Antibody variants against 30S ribosomal protein S9

The starting design is an antibody Fv that sits on a largely helical face of its target, 30S ribosomal protein S9, using all three heavy-chain CDR loops and CDR-L3.

Target sequence: MSKVNVFTAKRKTTVARGVIEQGDGSVYINSKSLDAYNDKLFKMMVTEPIILSGDTYKKYSFKIFVTGGGNMARATAVRAVIAKALSSKEKSLRKVFLSYDRTLLVDDKRVTEPQKPYRSAARALKQTSYR

Starting design: VH: QVQLVQSGAEVKKPGASVKVSCKAFGYDFLDYAIHWVRQAPGQGLEWVGWIAPVIGHTNYAQKFQGRVTMTRDTSISTAYMELSRLRSDDTAVYYCARSDVFSPAYGELDYWGQGTMVTVSS VL: DIQMTQSPSSVSASVGDRVTIACRASQSVQHSLNWYQQRPGKAPQLLIYAADRLQSGVPSRFSGSGSGTDFTLTINSLQPEDFATYYCQQSYKSPWTFGGGTKLEIK

Folding the sequences together gives this model.
């Protein structure tokens, strides 16, 4: 019997669950390929742990189911599932993820934390492309 | 049209540093990684590393670790490569090239800069 | 590092000939194999990506095949502008490495 590790992340009412398996680097969210998503901000946030992992992600495929919340909470939860799954396969990635953004690995921040600027692809996009 | 325009040729002495720029035109700079590839005179192509401008993350070939720094300025759509402690065998044409950050599994370098000749001689 | 071996290192051919260039990886790169053309004094240009996909604007006389460790670039009916150096490149595992090049010369 093959055991499948399920990775979970929560953000407010949003819950993401996903599995990692041998693959080609593909990412599916609610049965839809990541590259087919129209929301560029969502795509960039989900891509962050993939970029940070270097080559590690190429060995795997990710199948993630997400429910609840708005687009940003969903993106945050989904990227955390990916980061947790990658860290399980390569321990050195844990330091990389935590130093980039702690929410990649840490669930459920306290409600209404102090105003700290986030250093993420989402913040970078907002600074370069306002319309 | 997509274009990558690099800074001009440089002549350096051993032990010095060089910083080459690569300015992007005609596309969303944040959608693509910028790679640096060099070619010594009469030789083949050698990958130096890449930077993902959207988050500033870098990946360097081990051969260049400790000597290369790749940076970018997203406000002017420009990537930089700085190589320090230059040696005569660093003499090469240095190219920048891009790959799609959303489809990194293929990693094709679809547009290249014109190249920057860096000559290291005593 | 994944080593990429191209053969032959040079080939002489005539306009209208069919030429085949081989590229071998020291370990599997799956389909992450790209081909570039470099004319003298110019930057490389992408011809083929993902082993067998033709880059937009590249003539259909160019084709690629293979997967894993063994790859081939084929040029049917050579044209005068095809006399250049050709490089394969794997993009599967850092460092991304190139083959040694194949110089295609007019006979």
């Amino acid at each position: 019997m093959s055991k499948v590790n399920v990775f979970t992340a929560k953000r407010k009412t949003t819950v993401a669950r996903g599995v990692i398996e041998q693959g080609d680097g593909s990412v599916y969210i609610n049965s839809k390929s990541l590259d087919a998503y129209n929301d560029k901000l969502f795509k960039m946030m989900v891509t962050e742990p993939i970029i940070l992992s270097g080559d590690t992600y190429k060995k795997y495929s990710f199948k993630i189911f997400v429910t609840g919340g708005g687009n940003m909470a969903r993106a945050t939860a989904v990227r955390a599932v990916i980061a947790k799954a990658l860290s399980s396969k390569e321990k050195s990635l844990r330091k990389v993820f935590l130093s980039y953004d702690r929410t990649l690995l840490v669930d459920d921040k306290r409600v209404t934390e102090p105003q700290k600027p986030y250093r993420s692809a989402a913040r970078a996009l907002k600074q370069t492309s306002y319309r | 049209q997509v274009q990558l325009v690099q800074s001009g040729a440089e002549v350096k002495k051993p032990g010095a540093s060089v910083k080459v720029s690569c300015k992007a035109f005609g596309y969303d700079f944040l959608d693509y990684a910028i790679h640096w590839v060099r070619q010594a005179p009469g030789q083949g192509l050698e990958w130096v590393g890449w930077i993902a401008p959207v988050i500033g993350h870098t990946n360097y070939a081990q051969k260049f670790q400790g000597r290369v720094t790749m940076t970018r300025d997203t406000s002017i759509s420009t990537a930089y490569m700085e190589l320090s402690r230059l040696r005569s065998d660093d003499t090469a044409v240095y190219y920048c090239a891009r790959s799609d950050v959303f489809s990194p599994a293929y990693g094709e370098l679809d547009y290249w800069g014109q190249g920057t000749m860096v000559t290291v001689s005593s | 590092d994944i080593q990429m071996t191209q053969s032959p290192s040079s080939v002489s051919a005539s306009v209208g000939d069919r030429v085949t260039i081989a590229c071998r990886a020291s370990q599997s790169v799956q389909h992450s194999l790209n081909w570039y053309q470099q004319r003298p004094g110019k930057a490389p240009q992408l011809l083929i990506y993902a082993a067998d996909r033709l880059q937009s604007g590249v003539p259909s006389r160019f084709s690629g095949s293979g997967s894993g460790t063994d790859f081939t670039l084929t040029i049917n009916s050579l044209q005068p502008e095809d006399f250049a150096t050709y490089y394969c490149q794997q993009s599967y595992k850092s460092p991304w490495t190139f083959g040694g090049g194949t110089k295609l010369e007019i006979k």

Binder residues carry H: for the heavy chain or L: for the light chain and are numbered sequentially along each; target residues have no prefix. In CDR-H1, H:Asp28 and H:Asp31 form salt bridges with Lys40. CDR-H2 covers a hydrophobic patch of Met44, Ile51, Leu52 and Tyr100. CDR-H3 reaches from Lys43 to Tyr57, and CDR-L3 makes backbone hydrogen bonds to Asp55 and Lys58.

Binding has not been measured, and every structure and outcome here is a computed prediction. Each trial is built on, and compared with, the best design so far, called the reference.

1. What happens when H:Pro104→Gln in CDR-H3 is combined with L:Tyr92→Glu in CDR-L3? The variant scores far below the reference and is dropped. In the reference, the proline rests against Tyr57 and L:Tyr92 makes a backbone hydrogen bond to Lys58. The variant cannot be placed reliably on the target, so its contacts are unknown. Losing proline's rigid ring may loosen CDR-H3, but either change could be responsible.

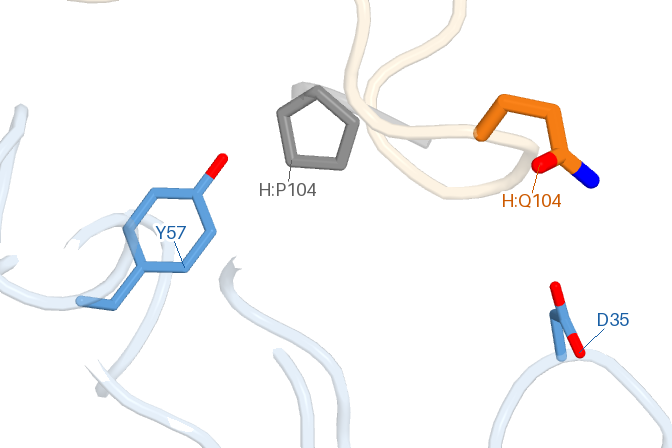
H:Pro104→Gln near Asp35 and Tyr57, with the variant laid onto the reference pose, the old side chain gray, the new one orange and target residues blue. Each close-up shows one of several predicted models, with close polar atoms joined by dashes; only those that persist from model to model count as bonds in the text.

2. How does H:Leu30→Met in CDR-H1 fare together with H:His57→Asp in CDR-H2? Computed binding goes down sharply, and the reference stays. H:Leu30 originally touches Thr128, while H:His57 lies against Ile51 and Leu52; no trustworthy pose emerges for their replacements. A carboxylate is probably costly to bury beside aliphatic side chains, although the methionine's share cannot be separated out.

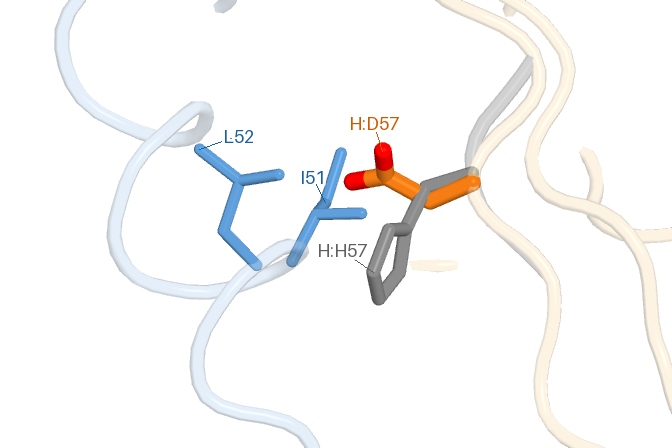
H:His57→Asp beside Ile51 and Leu52, with the variant overlaid on the reference pose.

3. What does L:Ser94→Lys do in CDR-L3? It scores about level with the reference and is not kept. The lysine retains the backbone hydrogen bond to Asp55, leans against that residue and forms a salt bridge with it. Elsewhere, H:Phe102 gains contact with Thr47, but H:Trp50 loses Ile51 and L:Tyr92 loses its hydrogen bond to Lys58. These gains and losses may cancel.

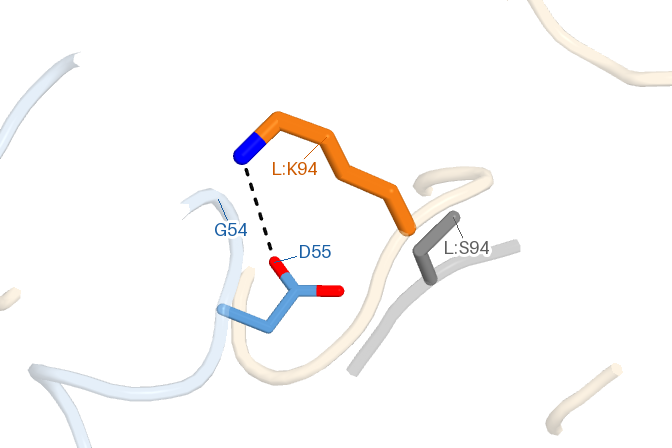
L:Ser94→Lys with Gly54 and Asp55 of the target.

4. What follows from H:Phe102→Tyr in CDR-H3? The change is computed to be favorable, and the variant becomes the reference. Phenylalanine lies against Lys43 and Met44 on a target helix; tyrosine keeps both and also reaches Thr47, a turn further along. L:Ser94 gains a hydrogen bond to Asp55, while the H:Val101 contact with Ile51 and the L:Tyr92 hydrogen bond to Lys58 disappear. A ring with a polar tip plausibly suits this partly polar surface.

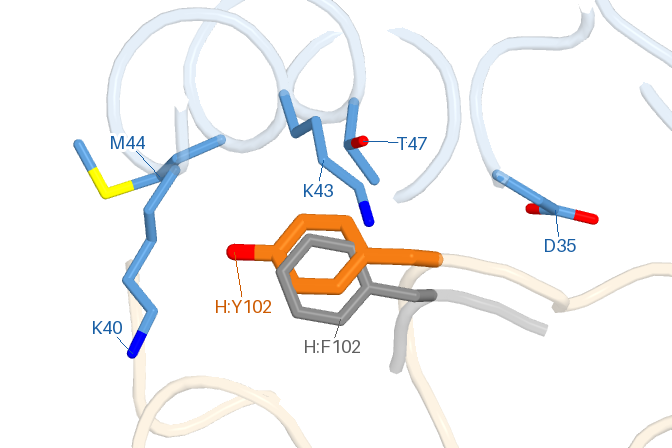
H:Phe102→Tyr among Asp35, Lys40, Lys43, Met44 and Thr47.

5. Where does H:Asp28→Ser in CDR-H1, paired with H:Trp50→Tyr in CDR-H2, leave the design? It scores below the reference, so neither change goes forward. The salt bridge from H:Asp28 to Lys40 becomes a hydrogen bond. Where tryptophan sits against Ile51, the smaller tyrosine only grazes Ile51 and Gly54, and L:Ser94 loses its added hydrogen bond to Asp55. Reduced charge attraction and thinner hydrophobic cover could both contribute.

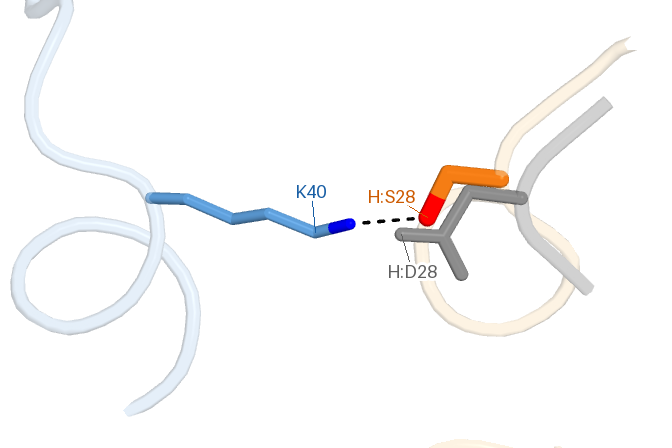
H:Asp28→Ser next to the target's Lys40.

6. And what of H:Asp28→Arg on its own? This is computed to be strongly unfavorable and is discarded. The aspartate pairs with Lys40, whereas the arginine variant has no dependable placement on the target. The likely cause is that a positive charge now faces the lysine, turning attraction into repulsion. That would also fit the milder decline in the trial containing neutral serine.

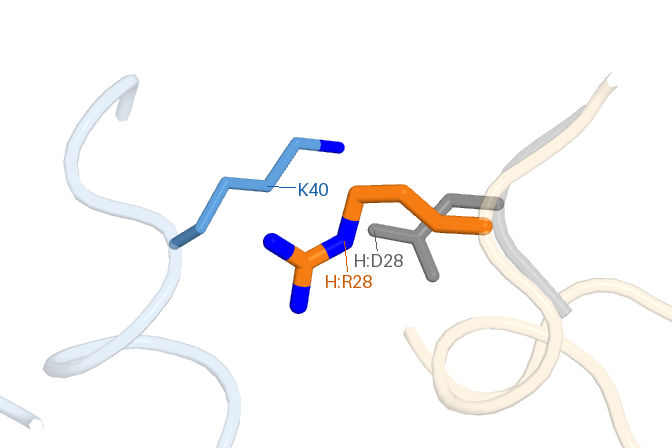
H:Asp28→Arg shown with Lys40.

7. How does CDR-H2 respond to H:Val54→Ile plus H:Ile55→Leu? Computed binding goes down steeply, and the reference holds. H:Val54 normally meets Met44, and H:Ile55 nestles against Ile51, Leu52 and Tyr100. The variant's pose is too uncertain to supply new contacts. Both replacements remain hydrophobic, which suggests that shape matters here: extra bulk at one position, shifted branching at the other, or both may spoil a close fit.

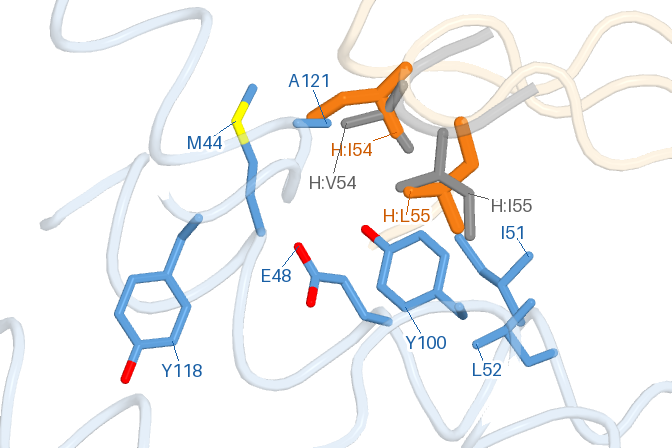
H:Val54→Ile and H:Ile55→Leu amid Met44, Glu48, Ile51, Leu52, Tyr100, Tyr118 and Ala121.

8. What is the effect of H:Ser103→Arg with H:Ala105→Pro, both in CDR-H3? Computed binding is essentially unchanged, and the pair is set aside. Serine's hydrogen bond to Asp35 gives way to arginine resting against that residue, with no salt bridge seen. Alanine only brushes Asp24 and Tyr57, while proline settles against Asp24 and Gly25 in a target loop. The rearranged contacts seem to be worth about as much as the old ones.

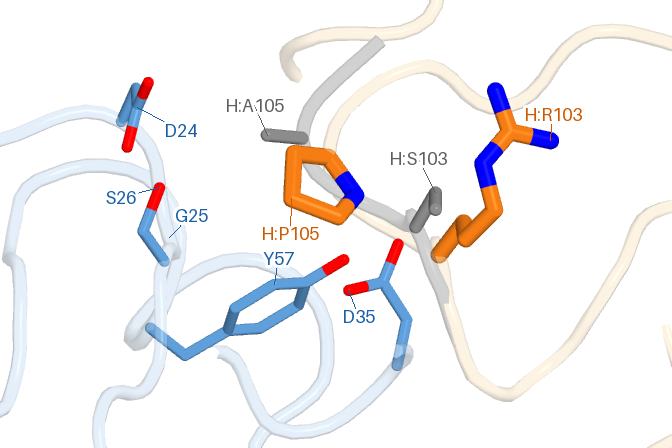
H:Ser103→Arg and H:Ala105→Pro with Asp24, Gly25, Ser26, Asp35 and Tyr57.

9. How does H:Asp31→Arg in CDR-H1 compare? It scores below the reference, and the aspartate stays. The salt bridge to Lys40 is lost, and arginine finds no lasting partner on the target. As at H:Asp28, the lysine appears to favor an acidic neighbor, though reversing the charge costs less here.

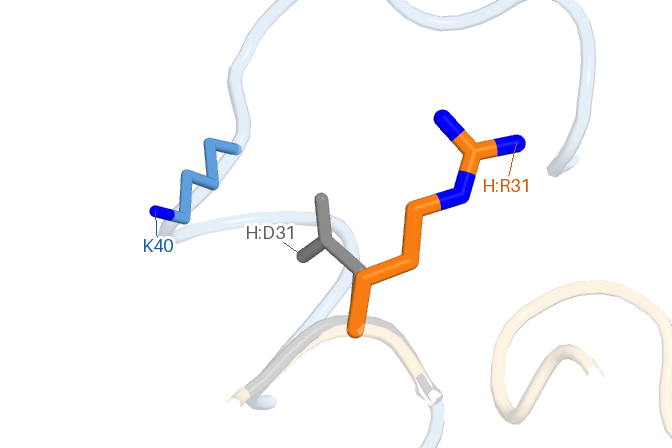
H:Asp31→Arg shown with the target's Lys40.

10. What comes of L:Ser32→Phe in CDR-L1? Computed binding goes up, making this variant the reference. Serine has no consistent contact with the target, whereas phenylalanine lies against Lys58. Lysine has a long hydrocarbon stem beneath its charge, and covering it with a ring may explain the gain. The improvement comes even though L:Ser94 gives up a hydrogen bond to Asp55.

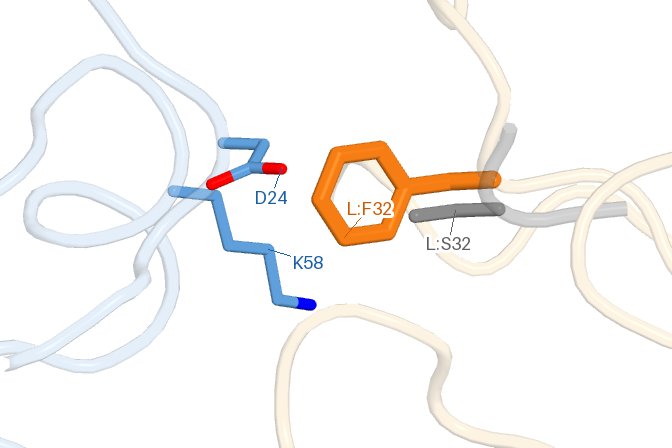
L:Ser32→Phe near Asp24 and Lys58.

11. What do H:Val101→Ile and H:Gly107→Asn do together in CDR-H3? The variant scores above the reference, and both changes are carried forward. Valine skims Thr47, and isoleucine makes similarly faint contact with Thr47 and Ile51. Glycine has no stable partner, but asparagine hydrogen-bonds to Tyr57 and Lys58; the L:Ser94 bond to Asp55 also returns. The amide's new bonds offer a plausible explanation, though this trial does not isolate either change.

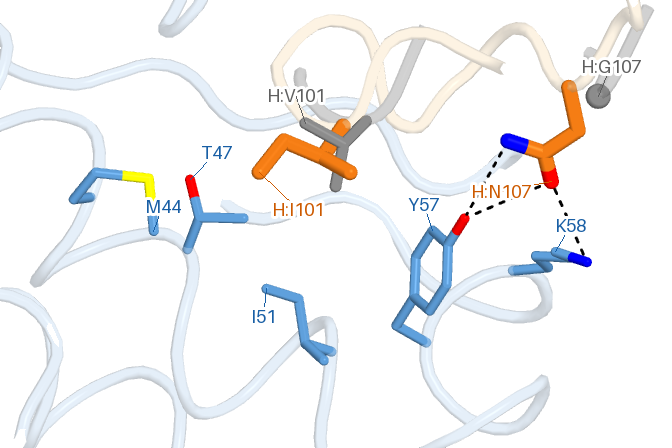
H:Val101→Ile and H:Gly107→Asn with Met44, Thr47, Ile51, Tyr57 and Lys58.

12. What if H:Ala33→Tyr in CDR-H1 accompanies H:Ser103→Arg in CDR-H3? The combination is computed to be favorable and becomes the reference. Alanine makes no sustained contact, while the larger tyrosine reaches Ile51. Arginine again trades serine's hydrogen bond for packing against Asp35. H:Pro104 gains contact with Val27, and H:Leu30 leaves Thr128. The level result of trial 8 hints that added cover on Ile51 matters, but the arginine has different company there, so the gain belongs to the pair.

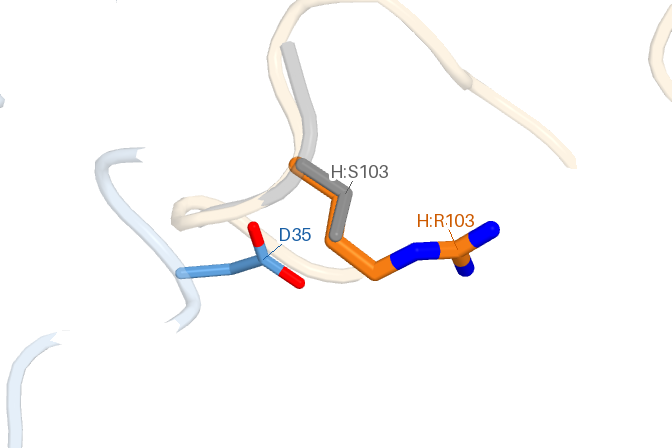
H:Ser103→Arg beside the target's Asp35.

13. Where does L:Tyr92→Phe in CDR-L3 land? It scores roughly even with the reference, which keeps its tyrosine. Either ring lies against Lys58, so the hydroxyl appears dispensable for that contact. A hydrogen bond from L:Gln30 to the backbone of Gly23 is lost without evident cost.

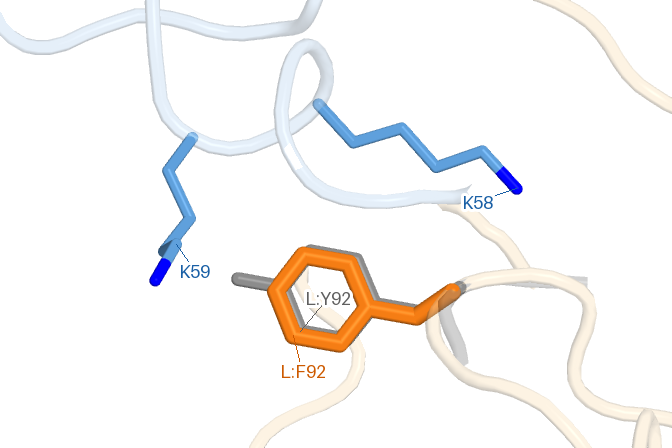
L:Tyr92→Phe alongside Lys58 and Lys59.

14. How does the design take H:Ile101→Asn in CDR-H3? Computed binding holds about steady, and isoleucine remains. In the current reference, isoleucine rests against Thr47, which asparagine only just reaches. Tolerance of a polar replacement suggests that this contact contributes little, in keeping with a larger role for H:Asn107 in trial 11.

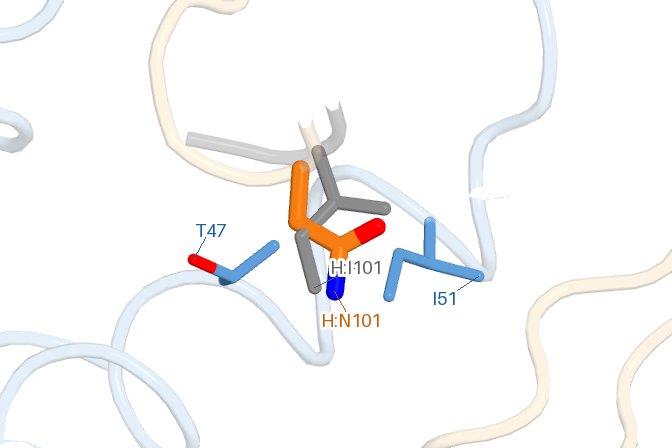
H:Ile101→Asn near Thr47 and Ile51.

The best design overall is the variant from trial 12, which scores far above the start and has a confidently predicted interface. It carries H:Ala33→Tyr, H:Val101→Ile, H:Phe102→Tyr, H:Ser103→Arg, H:Gly107→Asn and L:Ser32→Phe.

Final design: VH: QVQLVQSGAEVKKPGASVKVSCKAFGYDFLDYYIHWVRQAPGQGLEWVGWIAPVIGHTNYAQKFQGRVTMTRDTSISTAYMELSRLRSDDTAVYYCARSDIYRPAYNELDYWGQGTMVTVSS VL: DIQMTQSPSSVSASVGDRVTIACRASQSVQHFLNWYQQRPGKAPQLLIYAADRLQSGVPSRFSGSGSGTDFTLTINSLQPEDFATYYCQQSYKSPWTFGGGTKLEIK

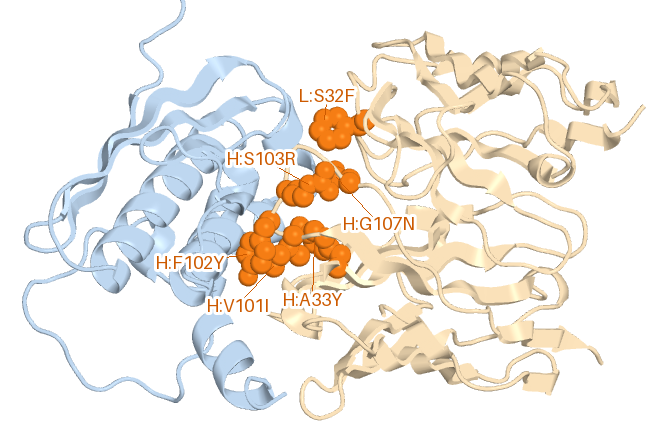
The whole final complex, with the target pale blue, the binder pale orange and side chains that differ from the start as orange spheres.

For this target, the predictions favor acidic side chains facing Lys40, as at H:Asp28 and H:Asp31, next to closely fitted cover over the hydrophobic patch. In the best design, H:Tyr33, H:Trp50, H:Ala52, H:Ile55 and H:His57 surround Ile51, while H:Val54 meets Met44. The clearest single gains come from aromatic residues: H:Tyr102 against Lys43, Met44 and Thr47, and L:Phe32 against Lys58. The favored design also has rigid H:Pro104 on Tyr57 and the H:Asn107 amide bonding to Tyr57 and Lys58, although the evidence for these and for the hydrophobic cover comes from paired changes.

The predictions argue against arginine in place of either Lys40 partner. With less certainty about individual causes, they also discourage putting an acid beside Ile51 and Leu52, shrinking H:Trp50, reshaping H:Val54 and H:Ile55, or replacing H:Pro104 and L:Tyr92 with polar side chains. There is latitude for asparagine at H:101, phenylalanine at L:92 and lysine at L:94, where even an added salt bridge leaves computed binding about the same.